# Fitting a helical minibinder to Deinococcus heat shock protein C

How can a few helices grip a surface made largely of loops? This site on heat shock protein C from Deinococcus mixes proline rings, greasy side chains, exposed backbone and charges of both signs. A binder has to cover the nonpolar patches while offering partners to the polar groups it shields from water.

Target sequence: MTKWPPFLYREQVYDLSHLDGFTCEYLKPAQDGKPAVTYRVFVHFGHHCFTEKKKPGDDPALEYRHVTNRDYRSFDTLRYELSRQLPALVRDLMGRKCFHTGHGNSFTIEVTSREGEQVEYEVYFKPYKEQGSRQLRLIVESAFPRDADRLENRPRTKPVKFEFLLYNTQMNRPVKVQR

Starting minibinder, 94 residues: GDEELRETLRLAEEIIKKGDPEAAKIAEEAVELVRSRLSKEEAIRRFKEIYLEYVRKAPNPEKAKLYQDLLTVLFYAAIYLEEKYGFSASKVLQ

The structures and binding effects described here may be plausible, but all are computed and none is measured. Each variant is made from, and compared with, the best design so far, called the reference. Mutations are always in the binder.

## Tyr51 to Trp

Problem: Tyr51, in binder helix 3, rests against target Pro5, Pro6 and Leu8 and hydrogen-bonds to the Pro6 backbone. Would Trp give a better binder?

Solution: No, a worse one is predicted, and the reference stays. The variant has no reliable pose. Trp is bulkier and lacks the hydroxyl, so it probably cannot reproduce both the fit and the hydrogen bond.

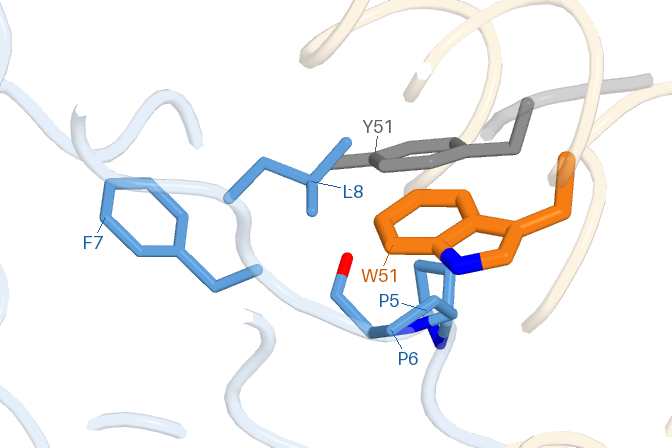
Tyr51 to Trp, overlaid on the reference pose near target Pro5, Pro6 and Leu8, with the old side chain gray, the new one orange and target residues blue. In every panel, a dashed line is a polar contact in that particular model; only those that persist from model to model count as bonds in the text.

## Lys48 to Glu

Problem: Lys48, in helix 3, only grazes target Trp4, Pro5, Pro6, Ser17 and Asp20. Is there any binding penalty from Glu?

Solution: Yes, a penalty is predicted, so Lys stays. No dependable pose emerges. Reversing the charge near target Asp20 may replace a weak attraction with repulsion.

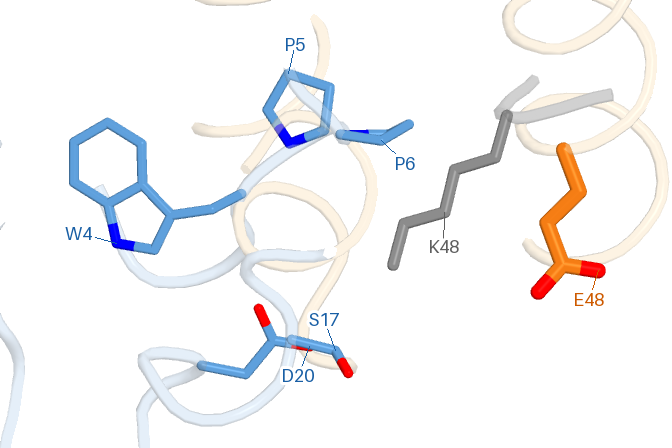
Lys48 to Glu, overlaid on the reference pose near target Trp4, Pro6 and Asp20.

## Glu7 to Phe

Problem: Glu7, in helix 1, makes only glancing contact with target Val67 and Arg70. Is Phe a gain or a loss for binding?

Solution: Seemingly a gain, as modelled, and this variant becomes the reference. Phe7 lies against target Val67, Thr68 and Asn69. Its ring probably covers the nonpolar valine better than a carboxylate can.

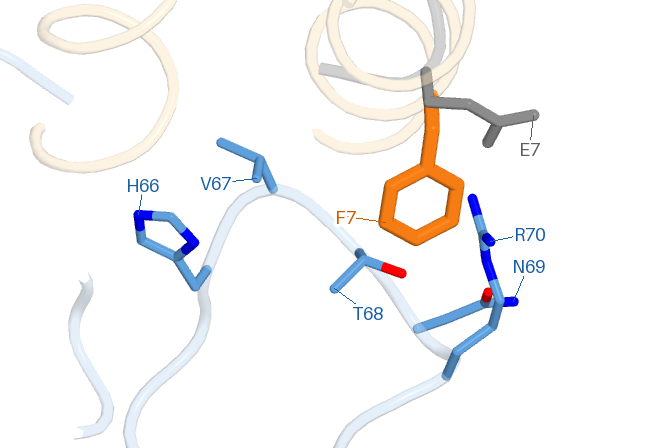
Glu7 to Phe beside target Val67, Thr68, Asn69 and Arg70.

## Leu52 to Val

Problem: Leu52, in helix 3, touches target Pro6, Leu8 and Val13. How does Val affect the bound state?

Solution: The modelled bound state is stabilised, and Val52 is carried forward. It keeps Leu8 and Val13 but gives up Pro6. Elsewhere, binder Gln68 gains packing against target Leu8, and binder Asp69 forms a salt bridge with target Arg65. The shorter side chain may let neighbouring helix 4 settle more comfortably.

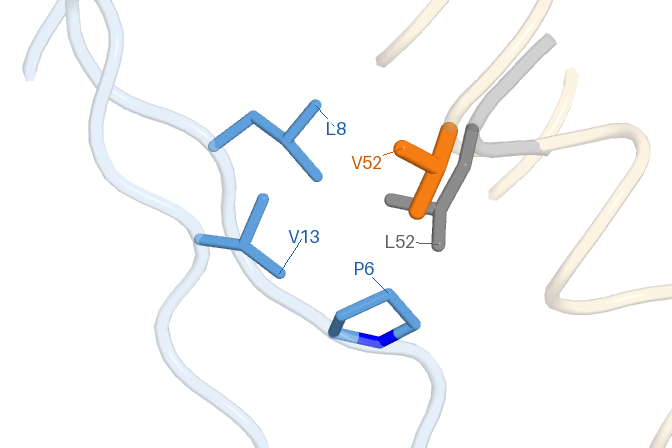
Leu52 to Val beside target Pro6, Leu8 and Val13.

## Glu83 to His

Problem: Glu83, in helix 4, touches and hydrogen-bonds to target Thr2. Does the His variant bind less or more avidly than the reference?

Solution: Far less avidly, by prediction, so Glu stays. The variant cannot be placed with confidence. A short, largely neutral imidazole probably cannot match the reach and hydrogen bonding of the carboxylate.

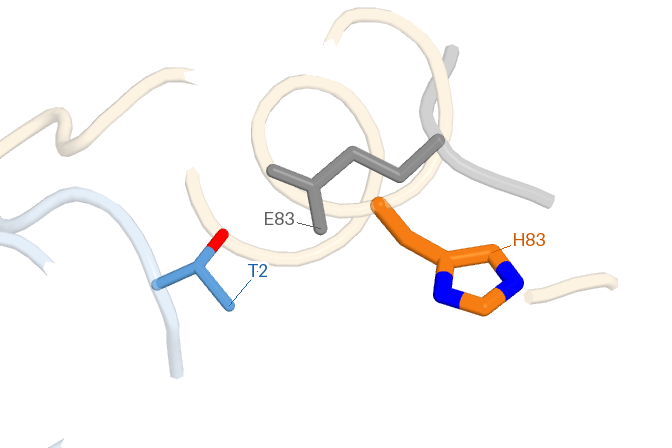
Glu83 to His, overlaid on the reference pose beside target Thr2.

## Thr72 to Ser

Problem: Thr72, in helix 4, just brushes target Pro5 and Arg65. Would Ser give a better binder?

Solution: No, a worse binder is expected, and Thr is kept. Ser72 lightly touches target Pro5 and Val67, while the Gln68 packing and Asp69 salt bridge gained with Val52 disappear. Threonine's methyl group may help seat the helix, though its own sparse contacts do not explain the result.

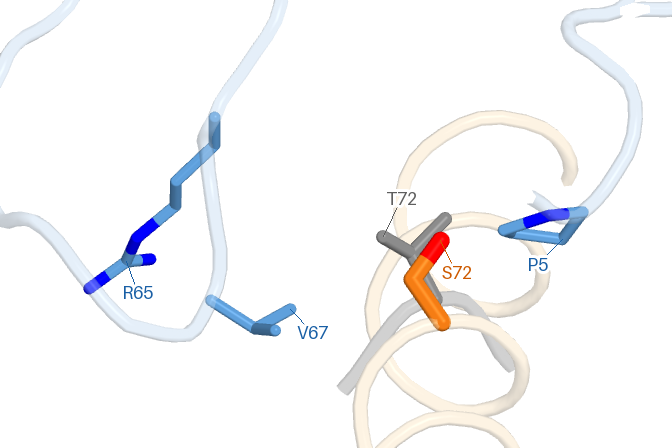
Thr72 to Ser near target Pro5, Arg65 and Val67.

## Tyr51 to Glu

Problem: Binder Tyr51 still covers target Pro5, Pro6 and Leu8 and bonds to the Pro6 backbone. Is there any binding penalty from Glu?

Solution: Yes, a large predicted penalty, and the mutation is dropped. The pose becomes uncertain. Glu probably puts a charge against a nonpolar patch, and it cannot donate a hydrogen bond as the tyrosine hydroxyl can.

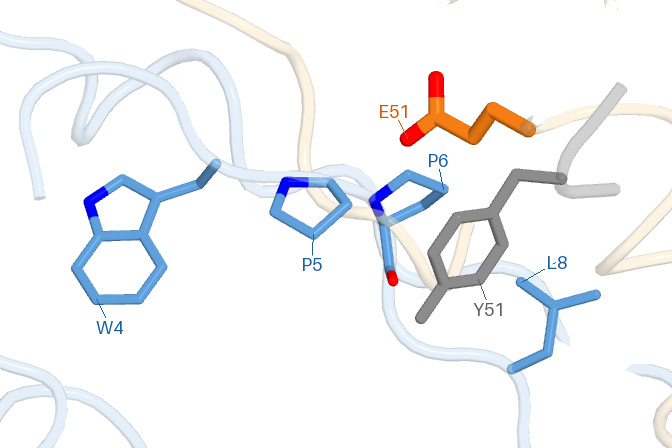
Tyr51 to Glu, overlaid on the reference pose near target Pro5, Pro6 and Leu8.

## Tyr51 to Val

Problem: Val is a small, nonpolar replacement for the same tyrosine against target Pro5, Pro6 and Leu8. Is it a gain or a loss for binding?

Solution: Seemingly a large loss in the prediction, with no trustworthy pose, so Tyr stays. Nonpolar character alone appears insufficient. Together, Trp, Glu and Val suggest that this spot needs a ring of the right size tipped with a hydroxyl.

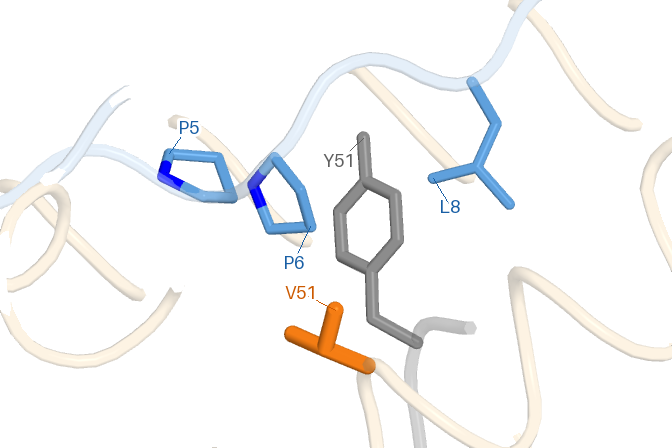
Tyr51 to Val, overlaid on the reference pose near target Pro5, Pro6 and Leu8.

## Asp69 to Trp

Problem: Asp69, in helix 4, lies against target Arg65 and forms a salt bridge with it. How does Trp affect the bound state?

Solution: The computed bound state is strongly destabilised, and Asp is retained. No reliable pose is found. Trp removes the negative charge and adds a large ring, probably more bulk than this spot can hold.

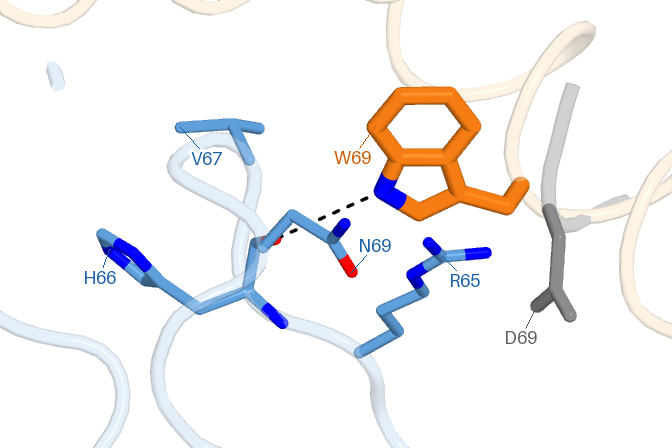
Asp69 to Trp near target Arg65, His66, Val67 and Asn69.

## Glu83 to Lys

Problem: Binder Glu83 holds target Thr2 through packing and a hydrogen bond. Does the Lys variant bind less or more avidly?

Solution: Far less avidly, as predicted, and the reference stands. Its placement is uncertain. Lys has the length but is positive and cannot accept hydrogen bonds. Taken with His, this suggests that target Thr2 favors a carboxylate partner.

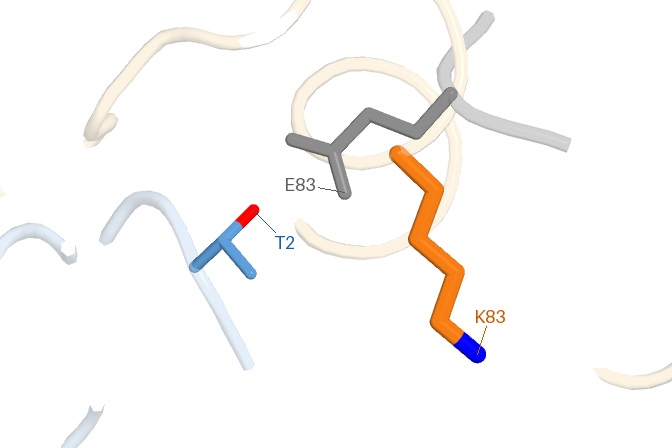
Glu83 to Lys, overlaid on the reference pose beside target Thr2.

## Phe75 to Ile

Problem: Phe75, in helix 4, nestles against target Met1, Lys3, Trp4 and Pro5. Would Ile give a better binder?

Solution: No, a far worse one is predicted, so Phe stays. The variant lacks a dependable pose. Ile is also hydrophobic, but its compact, branched shape probably cannot span the target's N-terminal segment as a flat ring does.

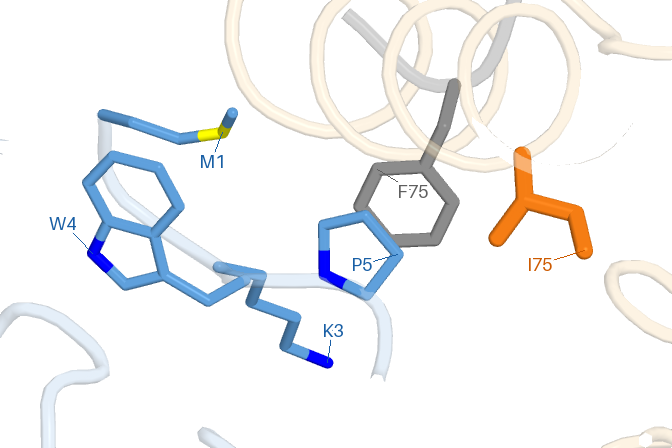
Phe75 to Ile near target Met1, Lys3, Trp4 and Pro5.

## Tyr76 to His

Problem: Tyr76, in helix 4, contacts target Met1 and Val67 in the current reference. Is there any binding penalty from His?

Solution: None; the prediction is a bonus, and this variant becomes the reference. His76 keeps both contacts and adds target Trp4, Pro5 and His66. The smaller ring may fit more snugly between the N-terminal segment and the loop bearing His66.

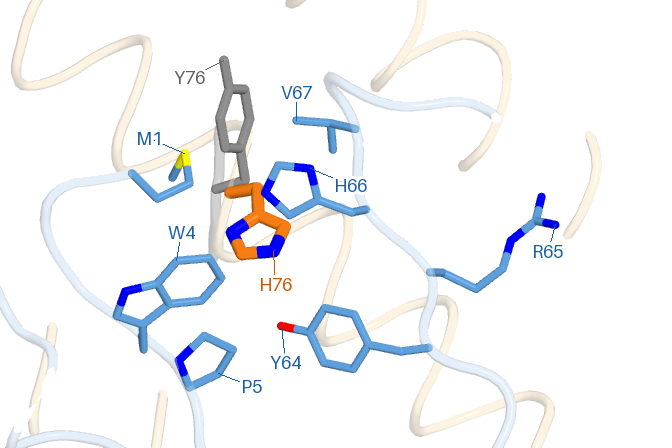
Tyr76 to His among target Met1, Trp4, Pro5, His66 and Val67.

## Asp69 to Glu

Problem: Binder Asp69 now rests against target Arg65, close to the like charge of target Glu63. Is Glu a gain or a loss for binding?

Solution: Seemingly a loss, as computed, so Asp stays. Glu69 remains near Glu63 but no longer packs against Arg65. Binder Lys48 and Lys65 lose hydrogen bonds to the backbones of target Trp4 and Glu63, respectively, and binder Ile79 loses target Met1. As with Trp, size seems to matter, here even with the charge preserved.

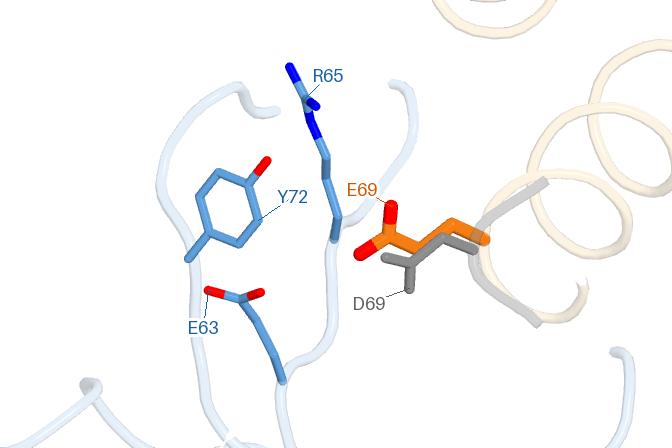
Asp69 to Glu near target Glu63 and Arg65.

## Glu4 to Gln, Phe7 to Met and Lys65 to Arg

Problem: In helix 1, Glu4 touches target Thr68 and Phe7 touches target Val67. In helix 4, Lys65 lies against target Glu63 and hydrogen-bonds to its backbone. How do Gln4, Met7 and Arg65 together affect the bound state?

Solution: The modelled bound state is strongly destabilised, and none of the mutations is kept. With no reliable pose and simultaneous changes, this variant alone cannot show which is responsible.

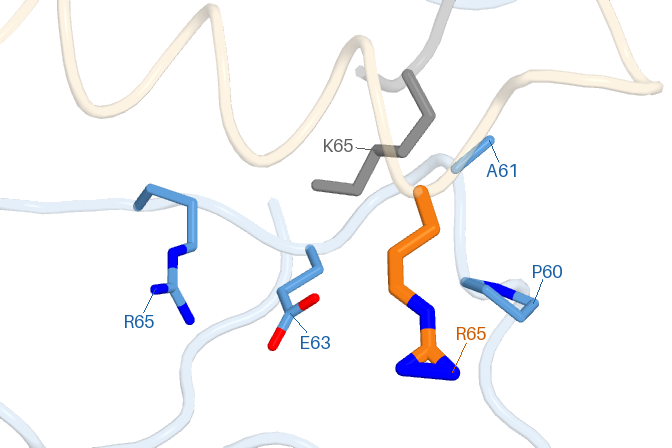
Lys65 to Arg from the triple variant, overlaid on the reference pose near target Pro60, Glu63 and Arg65.

## Lys65 to Arg

Problem: Here only binder Lys65, the partner of target Glu63, changes. Does the Arg variant bind less or more avidly?

Solution: Far less avidly, by prediction, so Lys stays. Arg keeps the packing and backbone hydrogen bond with Glu63, so local contacts do not explain the drop. Elsewhere, binder Leu11 loses target Arg65, and binder Lys48 loses its bond to the target Trp4 backbone. The broader guanidinium group may shift the binder. This mutation could account for the triple variant's result, leaving Gln4 and Met7 unjudged.

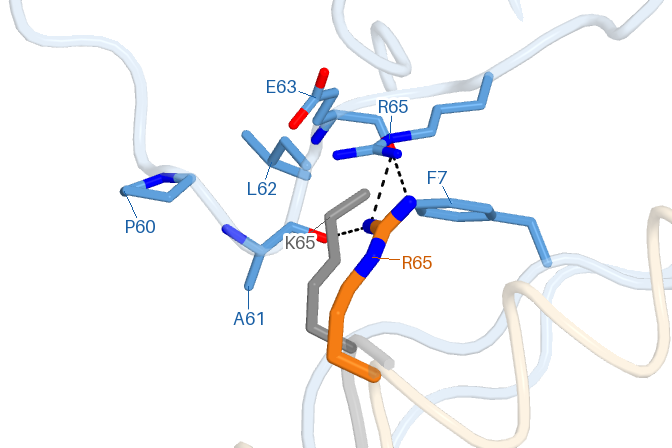
Lys65 to Arg near target Pro60, Glu63 and Arg65.

## Phe7 to Leu, Leu11 to Ile and Val73 to Ala

Problem: Binder Phe7, in helix 1, and Val73, in helix 4, both touch target Val67, while Leu11, in helix 1, touches target Arg65. Would Leu7, Ile11 and Ala73 together give a better binder?

Solution: Yes, a better one is predicted, and all three are carried forward. Leu7 keeps Val67, Ile11 contacts both Arg65 and Val67, and Ala73 has no steady target contact. Binder Glu14 gains a salt bridge with target Arg65. Binder Lys65 gains packing against target Pro60 but loses its hydrogen bond to the Glu63 backbone, and binder His76 loses Val67. Repacking around Val67 may bring helix 1 into a better position, but no single mutation can be credited.

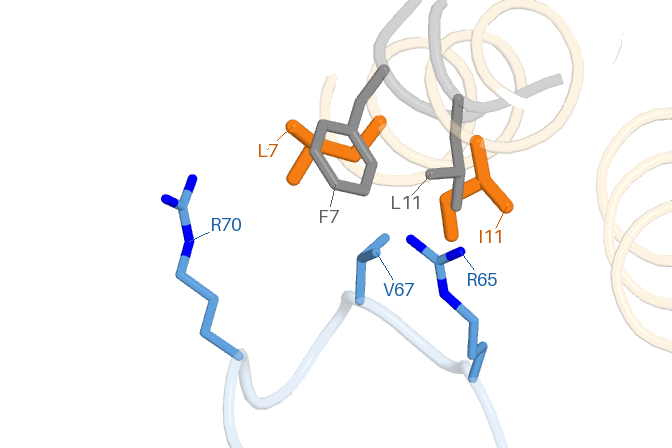
Phe7 to Leu and Leu11 to Ile near target Arg65, Val67 and Arg70.

## The resulting design

This last variant is the best overall. It has a confidently modelled interface and is predicted to bind far better than the starting design, from which it differs by Leu7, Ile11, Val52, Ala73 and His76.

Final sequence: GDEELRLTLRIAEEIIKKGDPEAAKIAEEAVELVRSRLSKEEAIRRFKEIYVEYVRKAPNPEKAKLYQDLLTALFHAAIYLEEKYGFSASKVLQ

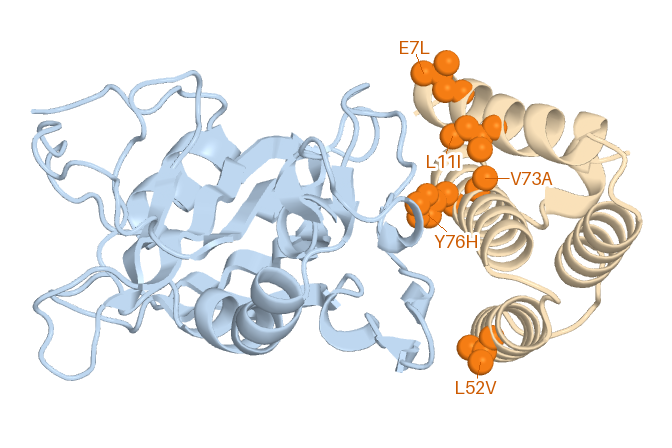
The whole final complex, with the target pale blue, the binder pale orange and side chains that differ from the start as orange spheres.

## What this target wants from a binder

The predictions favor rings of particular shapes along the target's N-terminal segment: binder Tyr51 on Pro5, Pro6 and Leu8 with a backbone hydrogen bond, Phe75 on Lys3 through Pro5, and the smaller His76 between Met1, Pro5 and His66. Compact Val52 suits target Leu8 and Val13, while binder Gln68 bonds to the Leu8 backbone. Around target Val67, nonpolar side chains at binder positions 7 and 11 are favored, although Leu7 and Ile11 are supported only as a set with Ala73.

The polar positions appear just as selective. The models favor binder Glu83 at target Thr2, short Asp69 beside target Arg65, and Lys65 at target Glu63, where it forms a salt bridge in the final design. Binder Glu14 supplies a salt bridge to target Arg65.

The predictions disfavor replacing Tyr51 or Phe75, enlarging Asp69, putting His or Lys at position 83, and making position 48 acidic. Even Lys65 to Arg and Thr72 to Ser fare worse in the models, so preserving charge or polarity is not enough when the shape changes.